Fitting an antibody to a helical surface and loop of a DUF7674 protein

The target, a DUF7674 domain-containing protein from Actinomycetes, poses a mixed chemical problem. Its helices display aromatic and aliphatic side chains beside charges of both signs, while an adjoining glycine-rich loop offers much bare backbone. A binder must cover the greasy parts without leaving polar groups stripped of water and unpaired.

The target sequence is: MQLVSDLVTRIPEFRRTYETHVFHQGGVLPHVFFWDVVQDTVRSFLGEAPDAADWRRTLDFLEEQSARGVLGIDEVIVTSFLGDLPSPQEPGHAIVEQLGPVMAAKFVRIRPLG

The starting antibody Fv is: VH: QVQLQQSDAELVKPGASVKISCKASGYDVNLNAMHWVKQKPEQGLEWIGYILFLFGDAKYNEKFKGKATLTADKSSSTAYMQLNSLTSEDSAVYFCKMDTHKYWGQGTTLTVSS VL: DIVMTQSQKFMSTSLGNRVSVTCKASQNVNNYLAWFQQKPGQSPKTLIYSATNRASGVPDRFTGSGSGTDFTLTINNVQSEDLAEYFCQQSHSEPQTFGGGTKLEIK

A model of the two together, with the target as the first chain:
């Protein structure tokens, strides 16, 4: 899976997350790894994690990857990033309004009520 | 088909060094760690450490720092473990394994004979 | 270091029986625990990862249970090919450590 290696290479702030994940899991489980990506991204959006990757950079990267239309990449982004974004009642839900056009269209398909 | 092929058994004298190889085939190693494990006859298993193909970084069990050096060649999908200053206590079977799959290498028997 | 204790070094059973291999961690390891099978003269084979997940190709008569400090590998309907040594391993804290192993034999 090139998605995770490209993310960690492009956004070095995810390197610690990657190393911890590999230590615990023995390698990369992309759907599990992206739970951590969501958490870091939402915390950055809320201003709660100055050492985490900047949420704008993460959303820009994922928008680029989602636009490529590669099935395996898109499945991880849709099910394990977009699907795990905060619900309307949770802090950080407003990050949904910051999605680029490709991811926004996919988000509406999987979560039409927000 | 994932396969881990380790180098042949070694018979060496005390004080020498050896380099054991582990080549992965049928798999993209970039997302994985290669772990190394020591097994003495009728004794337990010991974790030596791992190396990340993506960054070339290694982590070591403190007991093996200075004894073992882990390296990797991403282009050939091969990991290496060098063992230094060999003594009879280093006689064992050494395994490589990839953590996200069920595959272990076949083992490399090291005999350090005085 | 986290000590992984498998209190039974040997277990005897008959074909078709159910056996349970236990593993106790000296401190919390969450679900970062794996079970391995090693047959005589062979490399270890991963049976269970993340405490409860069967590795690909492992028969469903092998089940893992537990979390935290107490873990169990259960083998239902024991078959002749299950005669092996079984090890647990934690990957919660550095260094990763293994249990001492449990050898399963047929009476």

Residues labelled heavy or light belong to the antibody, and all others to the target. Numbering is sequential along each chain, not by an antibody scheme. Every structure and binding change here is computed, and none is observed. Each step is compared with the reference, the best design so far.

In the presence of heavy T100N and light Q96A, predicted binding appears unaffected. Heavy Thr100 only grazes the loop, whereas Asn makes a backbone hydrogen bond with Gly26 and packs against Leu29. Light Ala96 still touches Phe23 but lacks the glutamine's hydrogen bond to its backbone, and heavy Leu31 loses Val28. Gains and losses may cancel, and the starting design remains the reference.

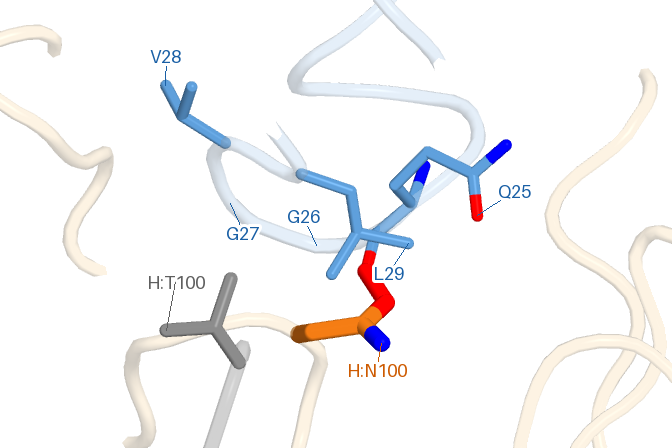
Heavy T100N beside Gln25 to Leu29, with the old side chain gray, the new one orange and target residues blue. These views use one predicted model apiece and draw its polar contacts as dashes; only those that persist from model to model count as bonds in the text.

It is through heavy L54D/D99E that the binder is next modified, and its predicted affinity falls. In the reference, heavy Leu54 lies against Ser5 and Tyr18, and heavy Asp99 bonds to Gly26 backbone to backbone. The variant cannot be placed reliably. A carboxylate may suit the leucine's site poorly, but the two mutations cannot be separated.

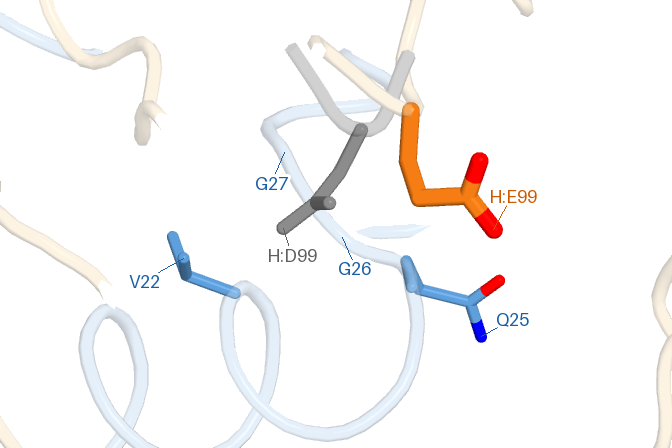
Heavy D99E with Val22, Gln25, Gly26 and Gly27.

The heavy F55E/D99S variant is assessed next, and its computed binding is weaker than that of the reference. Heavy Phe55 ordinarily rests on Val8, Arg15 and Tyr18. Glutamate could in principle pair with Arg15, but it gives up the ring's broad nonpolar face. With the pose uncertain and heavy Asp99 also changed, that explanation is tentative.

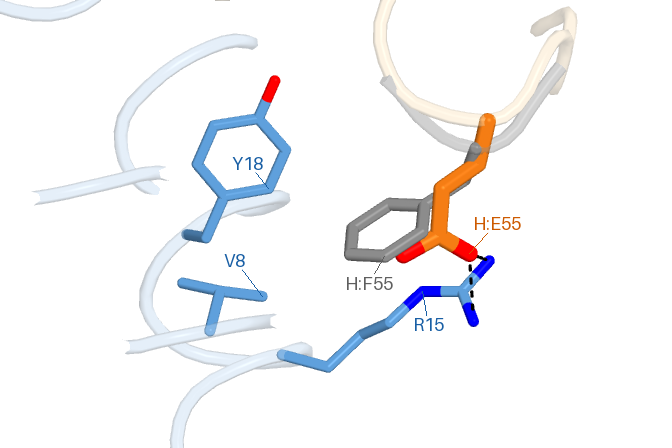
Heavy F55E with Val8, Arg15 and Tyr18.

In this binder, light S93Y reduces predicted binding. The serine scarcely reaches Phe23, and no dependable pose emerges with tyrosine. The contacts leave this loss unexplained.

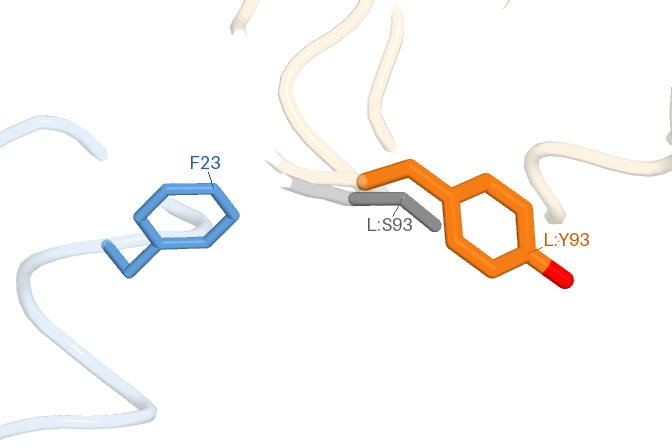
Light S93Y with Phe23.

By the model's reckoning, the heavy L52V/F55P variant is a weaker binder than the reference. Heavy Leu52 lies across Tyr18, Glu19 and Val22, adjoining the patch under heavy Phe55. Both replacements are smaller, and proline constrains the backbone, so they may cover the helices less well, though the new arrangement is unresolved.

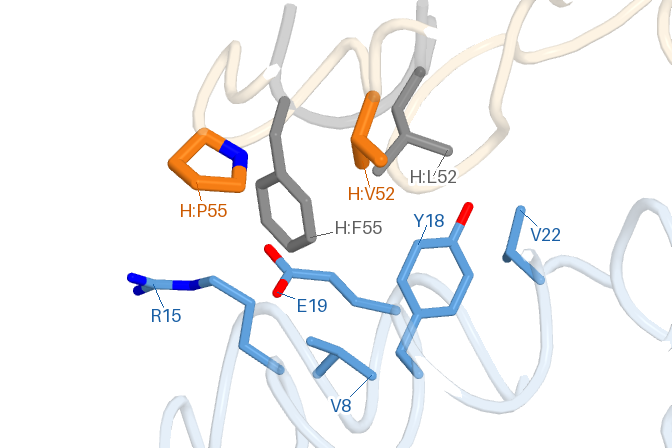
Heavy F55P/L52V with Val8, Arg15, Tyr18, Glu19 and Val22.

With heavy T100N and light S91W present, modelled binding appears diminished. Light Ser91 fits against His24 and hydrogen-bonds with it, both through its own backbone and to the histidine's. The variant has no trustworthy pose. Since heavy T100N was tolerated in another pairing, suspicion falls on the tryptophan, which lacks the hydroxyl and may crowd the site.

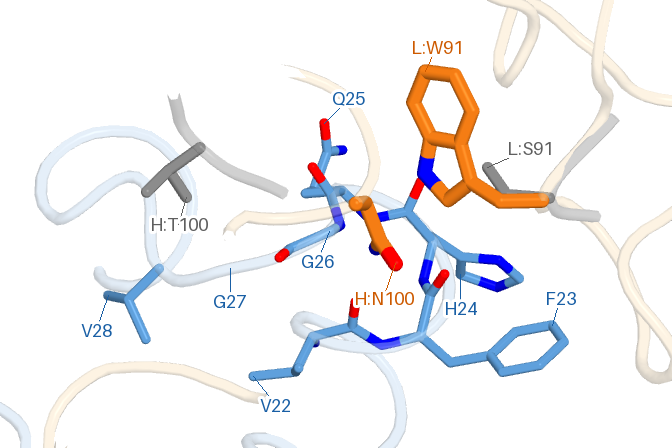
Heavy T100N and light S91W, laid onto the earlier design's pose, with Val22 to Val28.

Light H92Y is the next modification, and the expected affinity holds steady. Histidine and tyrosine alike only brush Phe23 and His24, suggesting a peripheral position. The mutation is not kept.

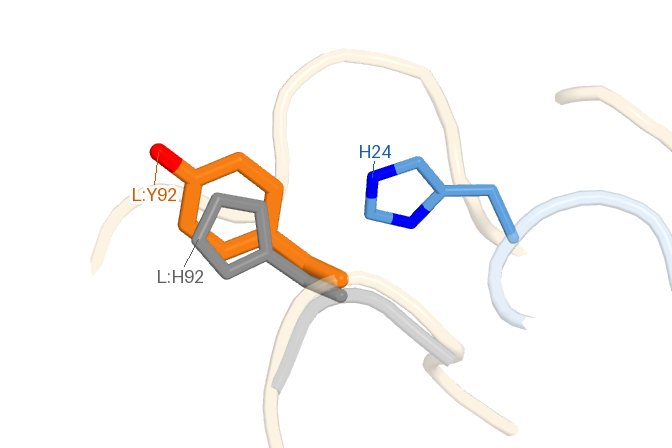
Light H92Y with His24.

For heavy F55M with light E94M, computed binding is on par with that of the reference. Heavy Met55 keeps Arg15 and Tyr18 but lets go of Val8, while light Met94 packs against Phe23 as the glutamate did. A flexible nonpolar chain can apparently stand in for the ring, at least in this pairing. Neither mutation is retained.

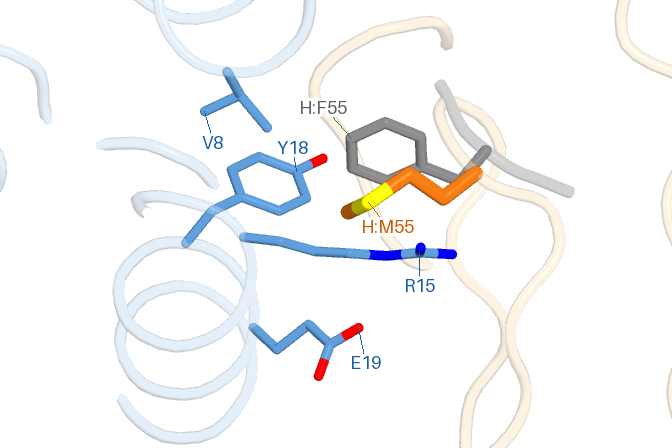
Heavy F55M with Val8, Arg15, Tyr18 and Glu19.

Heavy L54T with light Y32F does not alter predicted binding. Heavy Thr54 gives up the leucine's packing and merely skims Ser5 and Thr9, and heavy Leu31 loses Val28. Light Phe32 meets His24 just as tyrosine did, so the hydroxyl seems dispensable. Heavy position 54 appears to tolerate a small neutral residue, but the reference is unchanged.

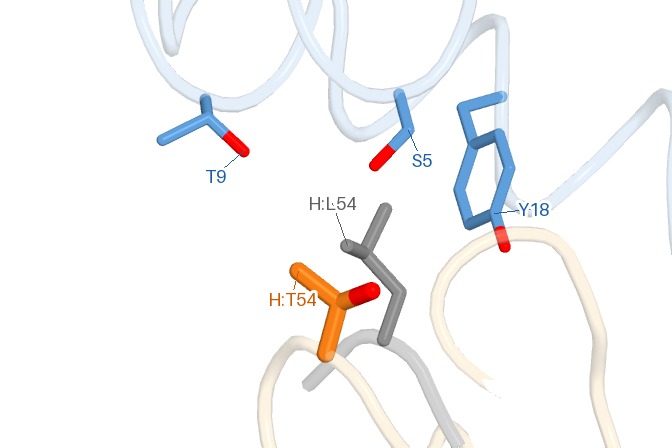
Heavy L54T with Ser5, Thr9 and Tyr18.

By the model's reckoning, the heavy N32S/D57T variant is a stronger binder than the reference. Heavy Ser32 hydrogen-bonds to the Gly26 backbone, which the asparagine hardly touched. Heavy Thr57 gives up the aspartate's salt bridge with Arg15 but also removes a negative charge near Glu19, so that bridge may have been worth little overall. Heavy Asn30 gains a backbone hydrogen bond to Tyr18, while heavy Leu31 loses its packing on Val28. Either mutation could account for the gain, and both enter the new reference.

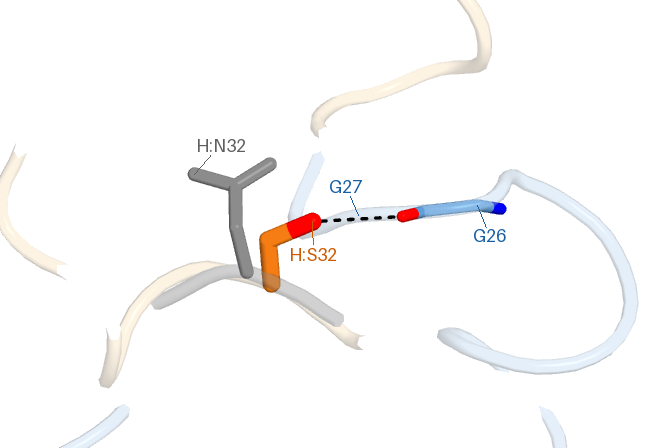
Heavy N32S with Gly26 and Gly27.

In the presence of heavy L31I, predicted binding appears unaffected. Isoleucine preserves the backbone hydrogen bond that leucine now makes with Val28, and adds packing against Met1 and Val28. The extra contact brings no evident benefit, so leucine stays.

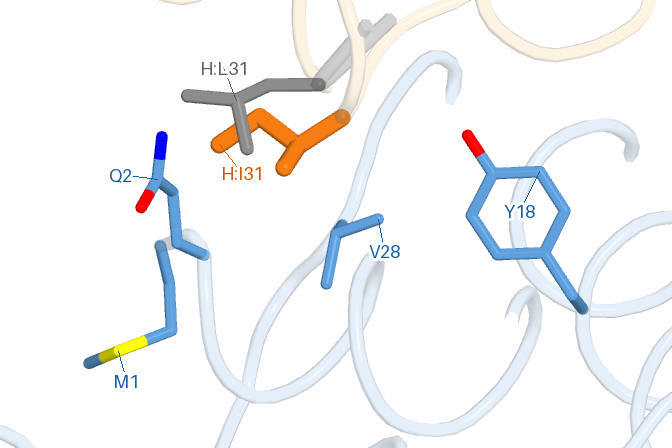
Heavy L31I with Met1, Gln2, Tyr18 and Val28.

The binder is then modified through heavy D28G/T100V, and its computed affinity rises. Heavy Gly28 abandons a faint contact with Gln2. Heavy Val100, shaped like threonine but wholly nonpolar, settles against Gly27 and Leu29 and makes a backbone hydrogen bond with Gly26. Heavy His35 now packs on Gly26, heavy Leu54 on Val8 and light Tyr49 on Leu29, while heavy Asn30, Leu31 and Ser32 lose their hydrogen bonds to the target. Closer packing plausibly outweighs those bonds, although the glycine may also contribute. The pair is carried forward.

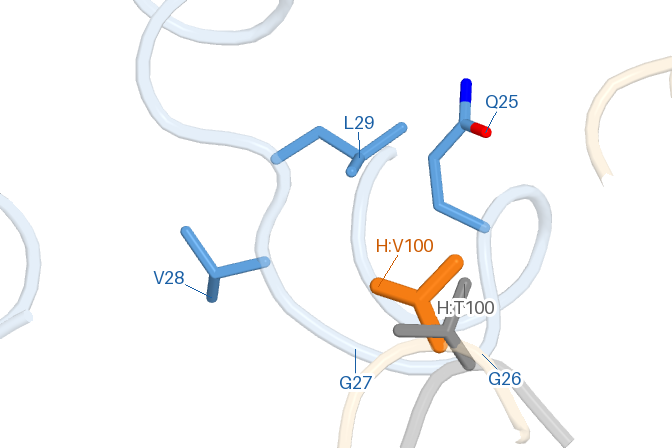
Heavy T100V with Gln25 to Leu29.

When heavy F55N is assessed, its predicted binding is far weaker than that of the reference. No convincing pose survives this single exchange. A short polar amide presumably cannot cover Val8, Arg15 and Tyr18, a reading consistent with the tolerated methionine and the unfavorable glutamate and proline variants.

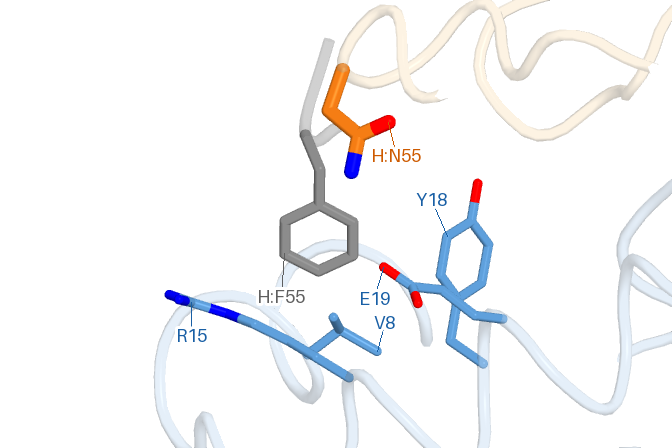
Heavy F55N with Val8, Arg15, Tyr18 and Glu19.

In this binder, heavy L52R with light H92F sharply reduces modelled binding. Heavy Leu52 sits against Glu19 and Val22, whereas light His92 is marginal and accepted tyrosine earlier. The variant's placement is uncertain, but arginine is the likelier cause: despite the nearby glutamate, it brings length and charge to a site filled by a compact hydrocarbon.

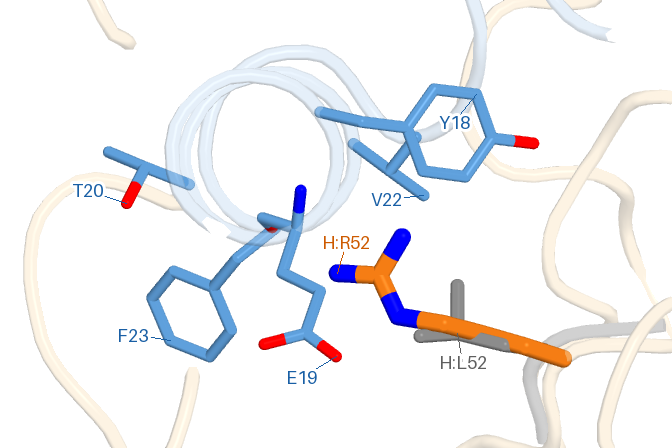
Heavy L52R, laid onto the earlier design's pose, with Tyr18, Glu19, Thr20, Val22 and Phe23.

The model rates heavy S32R with light S93N a much weaker binder than the reference. Heavy Ser32 is loosely surrounded by Tyr18, Val22, Gly27 and Val28, where arginine may not fit. No reliable pose confirms this, and light Ser93, beside Phe23, has already proved sensitive to mutation.

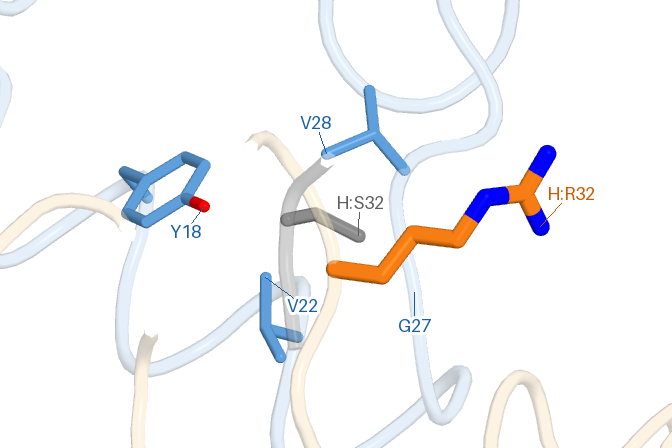
Heavy S32R with Tyr18, Val22, Gly27 and Val28.

In the presence of heavy S32D, predicted binding appears enhanced. Where serine made only glancing contacts, aspartate packs against Gly27 and Val28 and hydrogen-bonds to the Val28 backbone. Its short carboxylate probably accepts that bond from the main-chain NH, anchoring the loop with little added bulk. This variant becomes the reference.

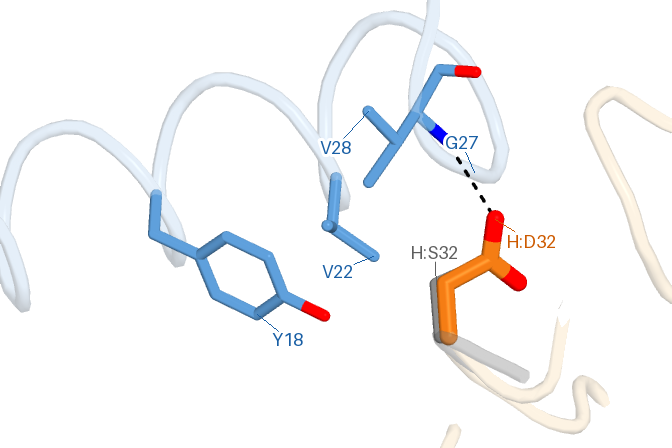
Heavy S32D with Tyr18, Val22, Gly27 and Val28.

The best design overall therefore carries heavy D28G/N32D/D57T/T100V. It is predicted to bind far better than the start, with a confidently modelled interface.

Its sequence is: VH: QVQLQQSDAELVKPGASVKISCKASGYGVNLDAMHWVKQKPEQGLEWIGYILFLFGTAKYNEKFKGKATLTADKSSSTAYMQLNSLTSEDSAVYFCKMDVHKYWGQGTTLTVSS VL: DIVMTQSQKFMSTSLGNRVSVTCKASQNVNNYLAWFQQKPGQSPKTLIYSATNRASGVPDRFTGSGSGTDFTLTINNVQSEDLAEYFCQQSHSEPQTFGGGTKLEIK

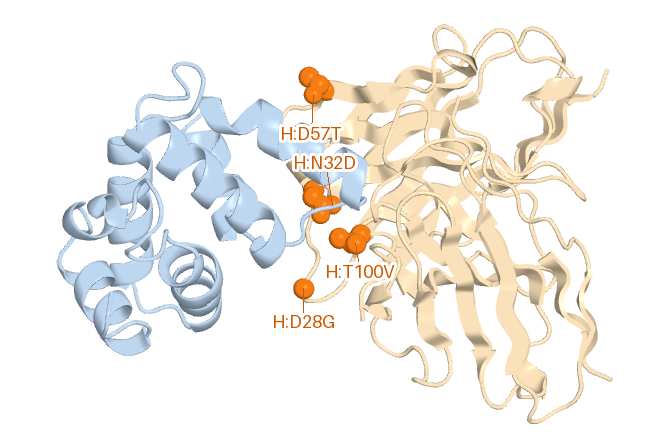
The whole final complex, with the target pale blue, the binder pale orange and side chains that differ from the start as orange spheres.

On the target's helices, the predictions favor nonpolar cover: phenylalanine, or perhaps methionine, at heavy 55 over Arg15 and Tyr18, and leucine at heavy 52 against Val22, with heavy 54 more forgiving. Phe23 is enclosed by heavy Trp47, Tyr50 and Lys59 and light Glu94 and Gln96, while His24 is best left with a ring at light 32 and the small, hydrogen-bonding light Ser91. Along the loop from Gly26 to Leu29, the model favors backbone hydrogen bonds from compact residues, aspartate at heavy 32 and valine at heavy 100. A neutral residue serves at heavy 57, between Arg15 and Glu19, as does glycine at heavy 28. The clearest things to avoid are a short polar residue at heavy 55 and tyrosine at light 93. Paired mutations also caution against charge at heavy 52 or 54, changes to heavy Asp99, and bulk at heavy 32 or light 91.